Mutations in a minibinder against cyanophage Pam3 plug gp18 domain-containing protein

The target is a cyanophage baseplate Pam3 plug gp18 domain-containing protein from Bacillota, possibly just one domain of it. The site is a patch of aliphatic strand residues, together with loops that carry aromatic, polar and charged groups.

Target sequence: MIDYISIEKNLIPYQFDIQLGGITFTSEINYNGEYDYFTIDLYKGEEVVLLGEKIVYGKPLFTTFLHLPIPPVLIVPLDLADEETRVTYENLNVKVFLYIIGDEPDAIQ

Starting binder, 86 residues with three helices: MARFRSEDFHNARRAFRYYARRDPERARYYFERHRDLVLDYLREQMRESVRYFLRRGDFRRAEESARYYERLMRYYEEFLEFLARL

All structures and binding outcomes here are computed, and none is measured. Residues belong to the binder unless marked as the target's. Each design is made from and compared with the incumbent, the best so far, which is initially the starting binder.

Design 1 carries R5K and A12V. R5, in the N-terminal loop, grazes target I2 and Y4, and A12 in helix 1 rests on target L80. Placed in the incumbent, the pair leaves predicted binding about where it was and is not kept. K5 lies against target Y4 and V12 still meets target L80, so these conservative changes seem to add little.

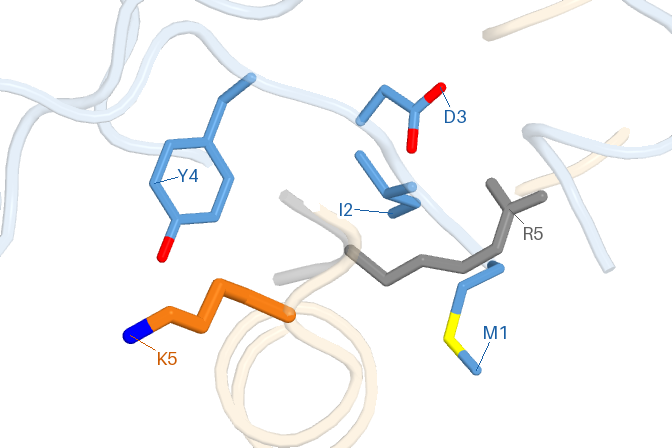
R5K, with the old side chain gray, the new one orange, and target M1, I2, D3 and Y4 blue. Only one of the repeated predictions is pictured each time, with dashes for its possible hydrogen bonds; a bond that most other predictions lack is treated as absent in the text.

Design 2 carries S49F and L72V. S49 in helix 2 has no lasting contact, while L72 in helix 3 sits on target V73 and L74. In simulations of the complex, the variant is predicted to bind less favorably than the incumbent and is dropped. Its placement is uncertain. Valine may be too short to reach the strand, or phenylalanine too bulky.

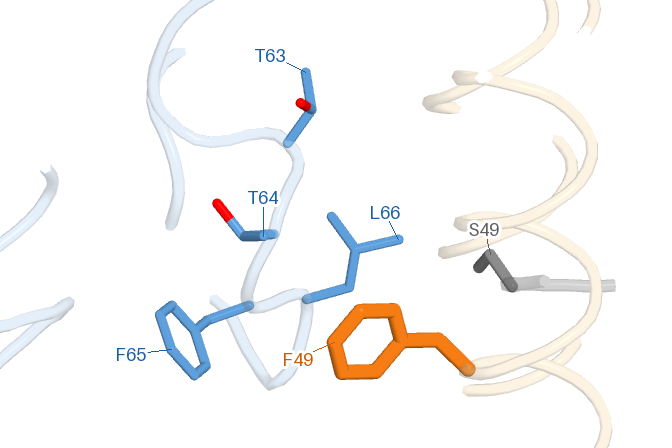
S49F beside target T63, T64, F65 and L66.

Design 3 carries S6Y and Y76W. S6 in helix 1 has no steady partner, and Y76 in helix 3 touches target L74 and I101. The predicted outcome against the incumbent is a gain, and both mutations are kept. The binder shifts, Y6 meets target V56 and R86, and W76 covers target L74, V76, L78 and I101. The broad indole plausibly suits this aliphatic patch, though either mutation could be responsible.

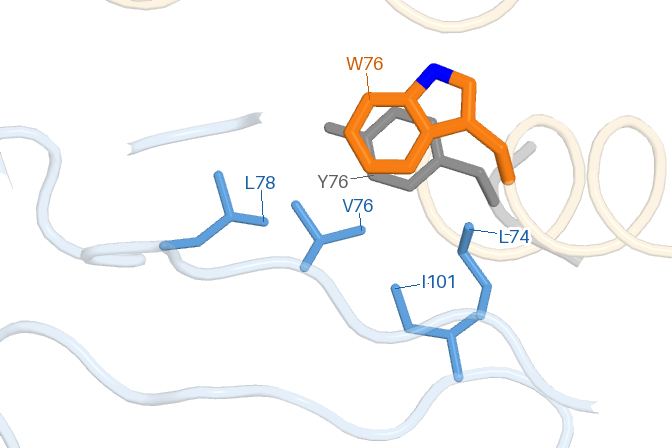
Y76W with target L74, V76, L78 and I101.

Design 4 carries Y6F and R17L, both in helix 1. Y6 touches target V56 and R86, while R17 forms a salt bridge with target D82 and a hydrogen bond to the target L80 backbone. From what the model says, the pair likely diminishes binding greatly, so the incumbent stays. F6 keeps only target V56, and L17 merely rests against target D82. Removing polar groups beside charged loop residues may be the cost.

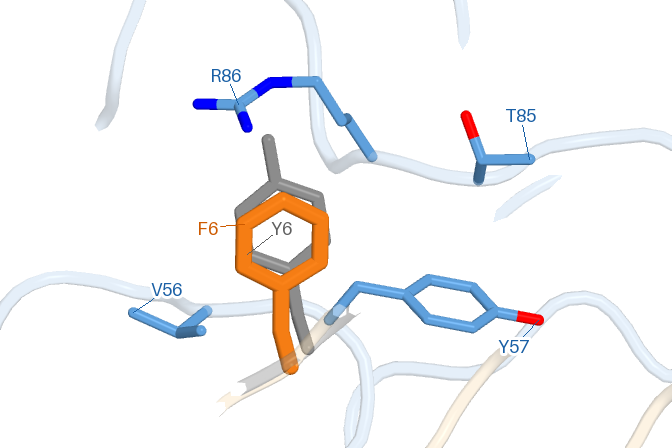
Y6F with target V56, Y57, T85 and R86.

Design 5 carries Y41I and F79L. Y41 in helix 2 lies on target K59 and P60, and F79 in helix 3 on target I2 and I101. My reading of the prediction is that the pair weakens binding severely, and it is dropped. No reliable pose emerges. The smaller aliphatic side chains may fail to cover what the rings did.

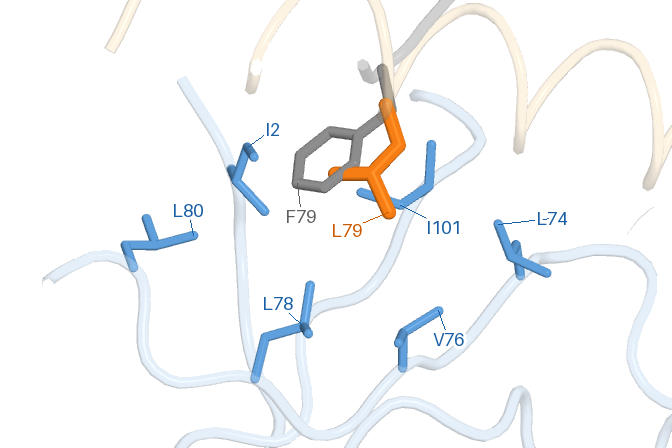
F79L with target I2, L74, V76, L78, L80 and I101.

Design 6 carries F9P and Y68F. F9 in helix 1 touches target Y57, G58 and L78. Y68 in helix 3 touches target I70 and hydrogen-bonds to the target P71 backbone. With these mutations, the binder is predicted to grip about the same, and neither is kept. P9 has no steady contact, and F68 meets target L66 and I70. The binder shifts, and new contacts, including a salt bridge from R33 to target D82, may offset the losses.

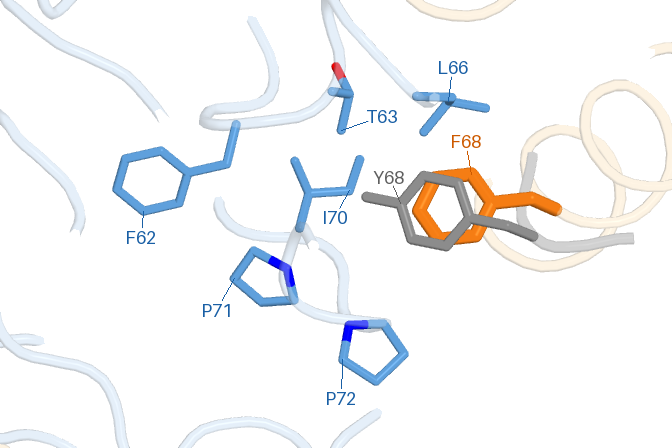
Y68F with target L66, I70, P71 and nearby loop residues.

Design 7 carries Y6Q and H34N. Y6 rests on target V56 and R86, while H34 in helix 2 now has no regular partner. Placed in the incumbent, the pair shifts predicted binding favorably and is carried forward. Q6 touches target V56 and Y57 and hydrogen-bonds to the target T85 backbone, while N34 stays unengaged. A flexible amide may suit these loops, but its effect is not isolated.

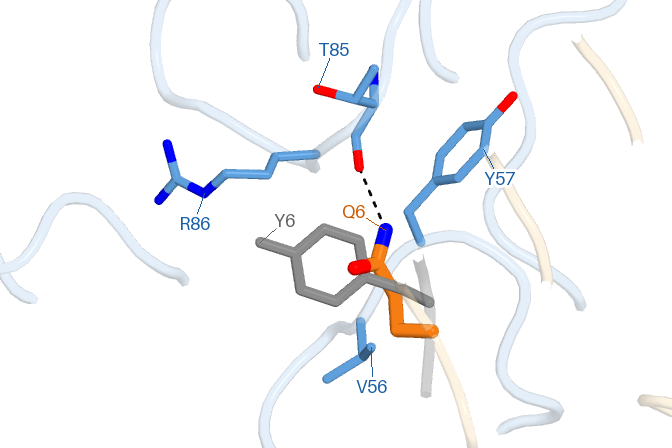
Y6Q with target V56, Y57, T85 and R86.

Design 8 carries F4D and V38Q. F4, in the N-terminal loop, lies across target G58, K59 and P60, and V38 in helix 2 touches the same proline. In simulations, the variant's computed binding is far less favorable than the incumbent's, and the pair is dropped. D4 loses steady contact, and Q38 only brushes target G58. This stretch seems to prefer nonpolar cover despite its lysine.

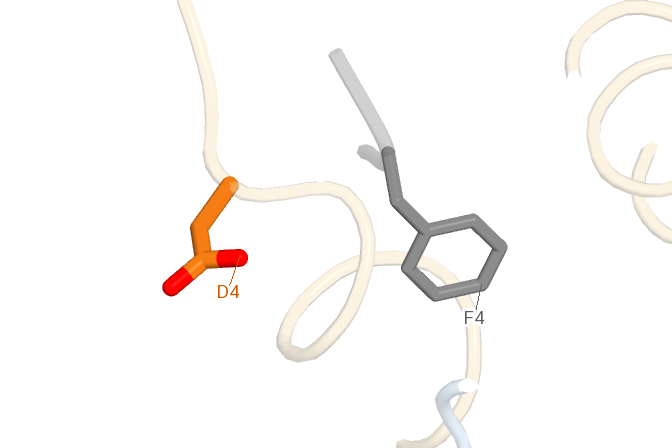
F4D, with the old binder laid onto the new pose and no target residue near enough to draw.

Design 9 carries F79A alone, at the ring that touches target I2 and I101. The computed outcome against the incumbent is a large loss, so F79 stays. The model finds no dependable placement. A methyl group probably leaves a gap where the ring met the two isoleucines.

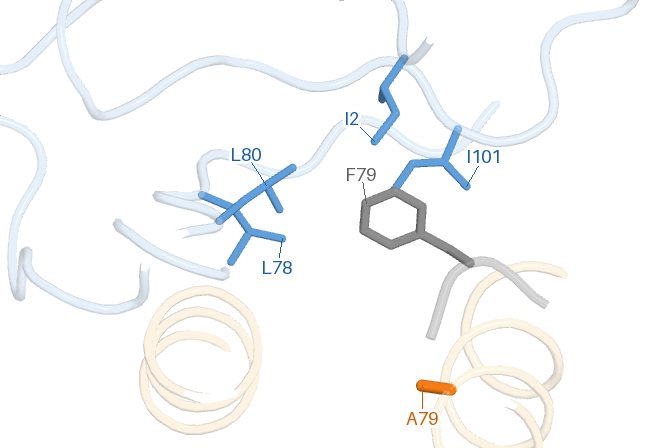
F79A laid onto the earlier design's pose, with target I2, L78, L80 and I101.

Design 10 carries H10R alone. H10 in helix 1 touches target Y57 and T85. According to the model, the mutation likely enhances binding, and this design becomes the incumbent. R10 lies against target T85 and R86, perhaps helped by its longer reach. The contacts do not fully explain the gain, since Q6 loses its hydrogen bond to target T85 and R17 its salt bridge with target D82.

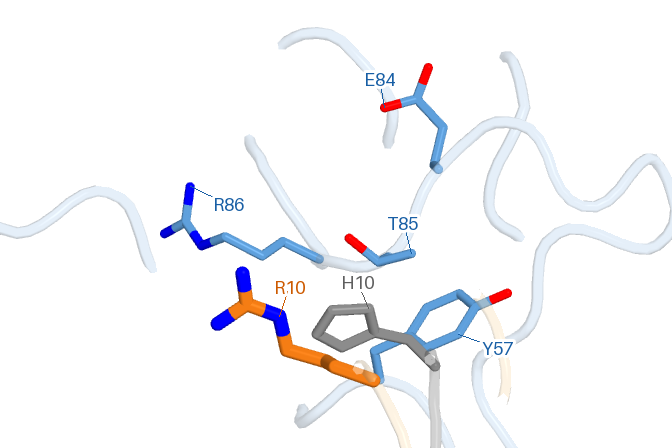
H10R with target Y57, E84, T85 and R86.

Design 11 carries E48W and F53M, both in helix 2. E48 grazes target F65, and F53 has no lasting contact. My guess from the model is that the pair weakens binding sharply, and it is dropped. The pose is unresolved, and the sparse original contacts do not explain so large a loss.

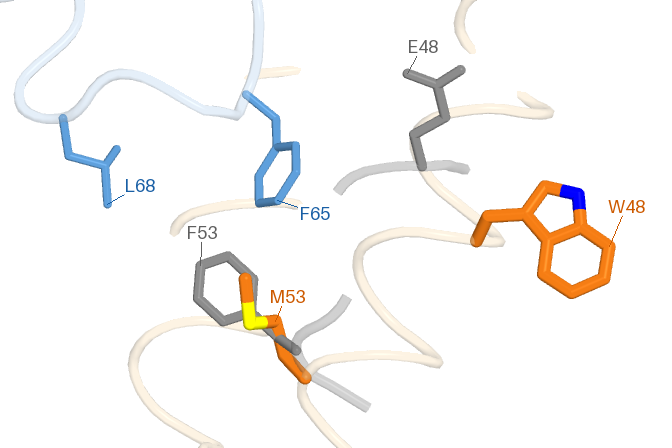
F53M and E48W laid onto the earlier design's pose, with target F65 and L68.

Design 12 carries Q45K and E48W. Q45 in helix 2 hydrogen-bonds to both the backbone and side chain of target T63, while E48 skims target F65. With these mutations, the binder is expected to grip far worse, so the incumbent stays. There is no trustworthy pose. Lysine cannot accept hydrogen bonds as glutamine does, but E48W, common to two large losses, is also suspect.

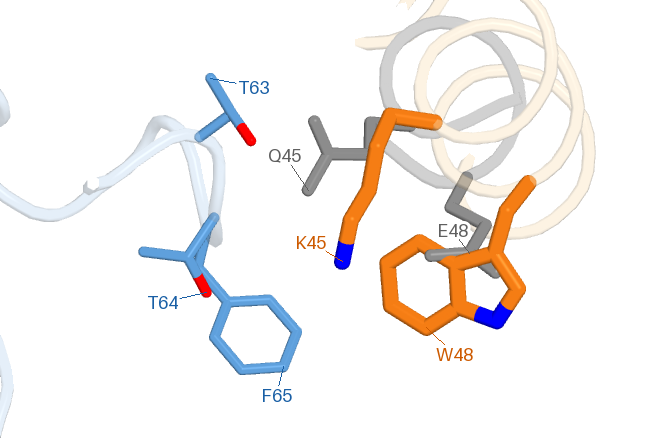
Q45K and E48W with target T63, T64 and F65.

Design 13 carries F9P and Y41D. F9 sits on target Y57, G58 and L78, and Y41 on target K59 and P60. Placed in the incumbent, the pair shifts predicted binding very unfavorably and is not kept. The binder moves, P9 meets target I2, and D41 touches target P60 and forms a salt bridge with target K59. Since F9P was tolerated in design 6, losing the Y41 ring is the likelier cause, though the backgrounds differ.

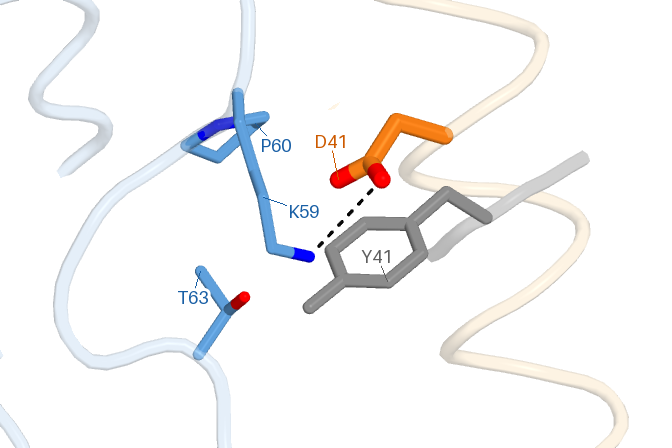
Y41D with target K59, P60 and T63.

Design 14 carries Q45E and Y69E. Q45 and the helix 3 residue Y69 both touch target T63 and hydrogen-bond to its backbone. In simulations, the variant is predicted to bind much less favorably than the incumbent and is dropped. E45 bonds to target T64 instead, and E69 disengages. Losing the shared hold on target T63 probably matters, and two nearby carboxylates may also repel.

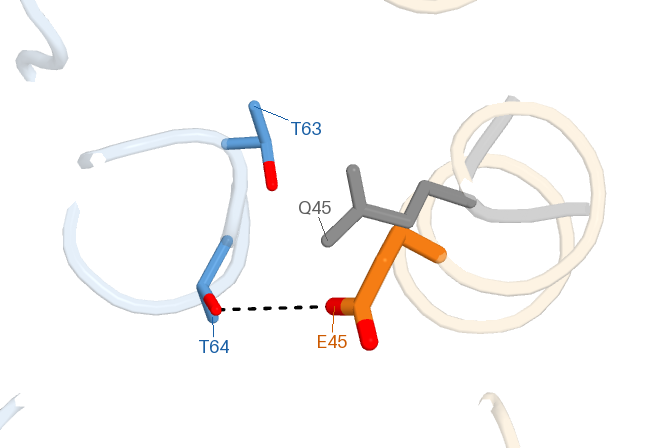
Q45E with target T63 and T64.

Design 15 carries F4R and R10E. F4 covers target G58, K59 and P60, and R10 touches target T85 and R86. The modelled outcome against the incumbent is a large loss, and neither mutation is kept. In a shifted pose, R4 hydrogen-bonds to target S6 and pairs backbones with target Y4, while E10 has no steady partner. These bonds apparently cannot replace the lost loop contacts, which include those of Q6 and F9.

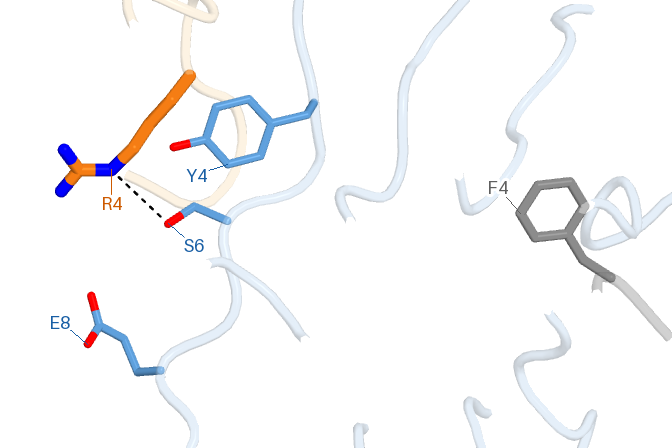
F4R with target Y4, S6 and E8, the old binder laid onto the new pose.

Design 16 carries F9L alone, replacing the ring on target Y57, G58 and L78. From what the model says, it likely diminishes binding, so F9 stays. The binder shifts, L9 meets target I2, and F4 and Q6 lose loop contacts. The ring may help seat helix 1, although design 6 lost similar contacts without a net penalty, perhaps because of Y68F or its different background.

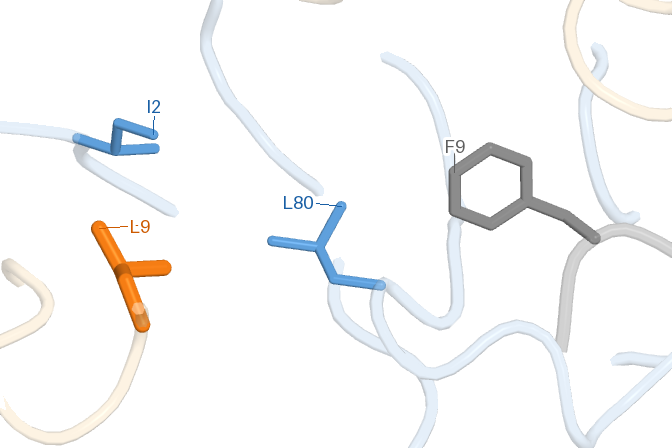
F9L with target I2 and L80, the old binder laid onto the new pose.

The best of the series is design 10, which differs from the start by S6Q, H10R, H34N and Y76W. It is predicted to bind far better than the start, and the model is confident of its interface.

Final binder: MARFRQEDFRNARRAFRYYARRDPERARYYFERNRDLVLDYLREQMRESVRYFLRRGDFRRAEESARYYERLMRYWEEFLEFLARL

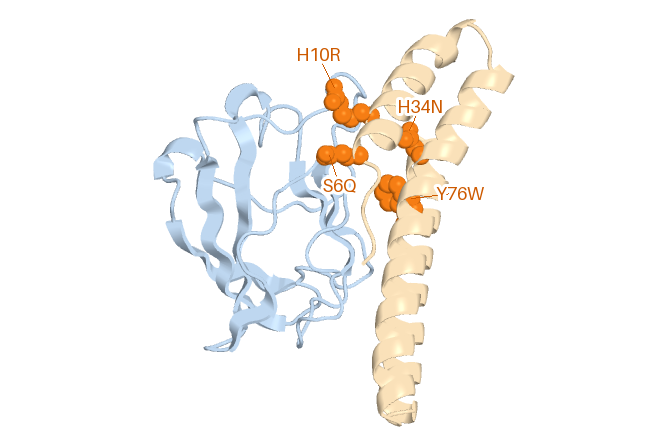
The whole final complex, with the target pale blue, the binder pale orange, and side chains that differ from the start as orange spheres.

The predictions favor large hydrophobic side chains on helix 3, with L72 on target V73 and L74, W76 across the strand patch, and F79 on target I2, L80 and I101. Of these, only F79 is tested alone. Along target Y57 to P60, they favor the rings of F4, F9 and Y41, with nonpolar V38 alongside. At target T63 they favor neutral hydrogen-bonding partners, Q45 and Y69. On helix 1 they favor long polar side chains, with Q6 at target V56, R10 at target T85 and R86, and R13 and R17 by the acidic target D82 and E83.

The predictions argue against shrinking F79 or putting leucine at position 9. On the weaker evidence of paired mutations, they also argue against charges at positions 4, 41, 45 and 69, leucine at 17, a shorter side chain at 72 and tryptophan at 48. A new salt bridge or hydrogen bond does not by itself signal better predicted binding when it comes at the cost of aromatic packing.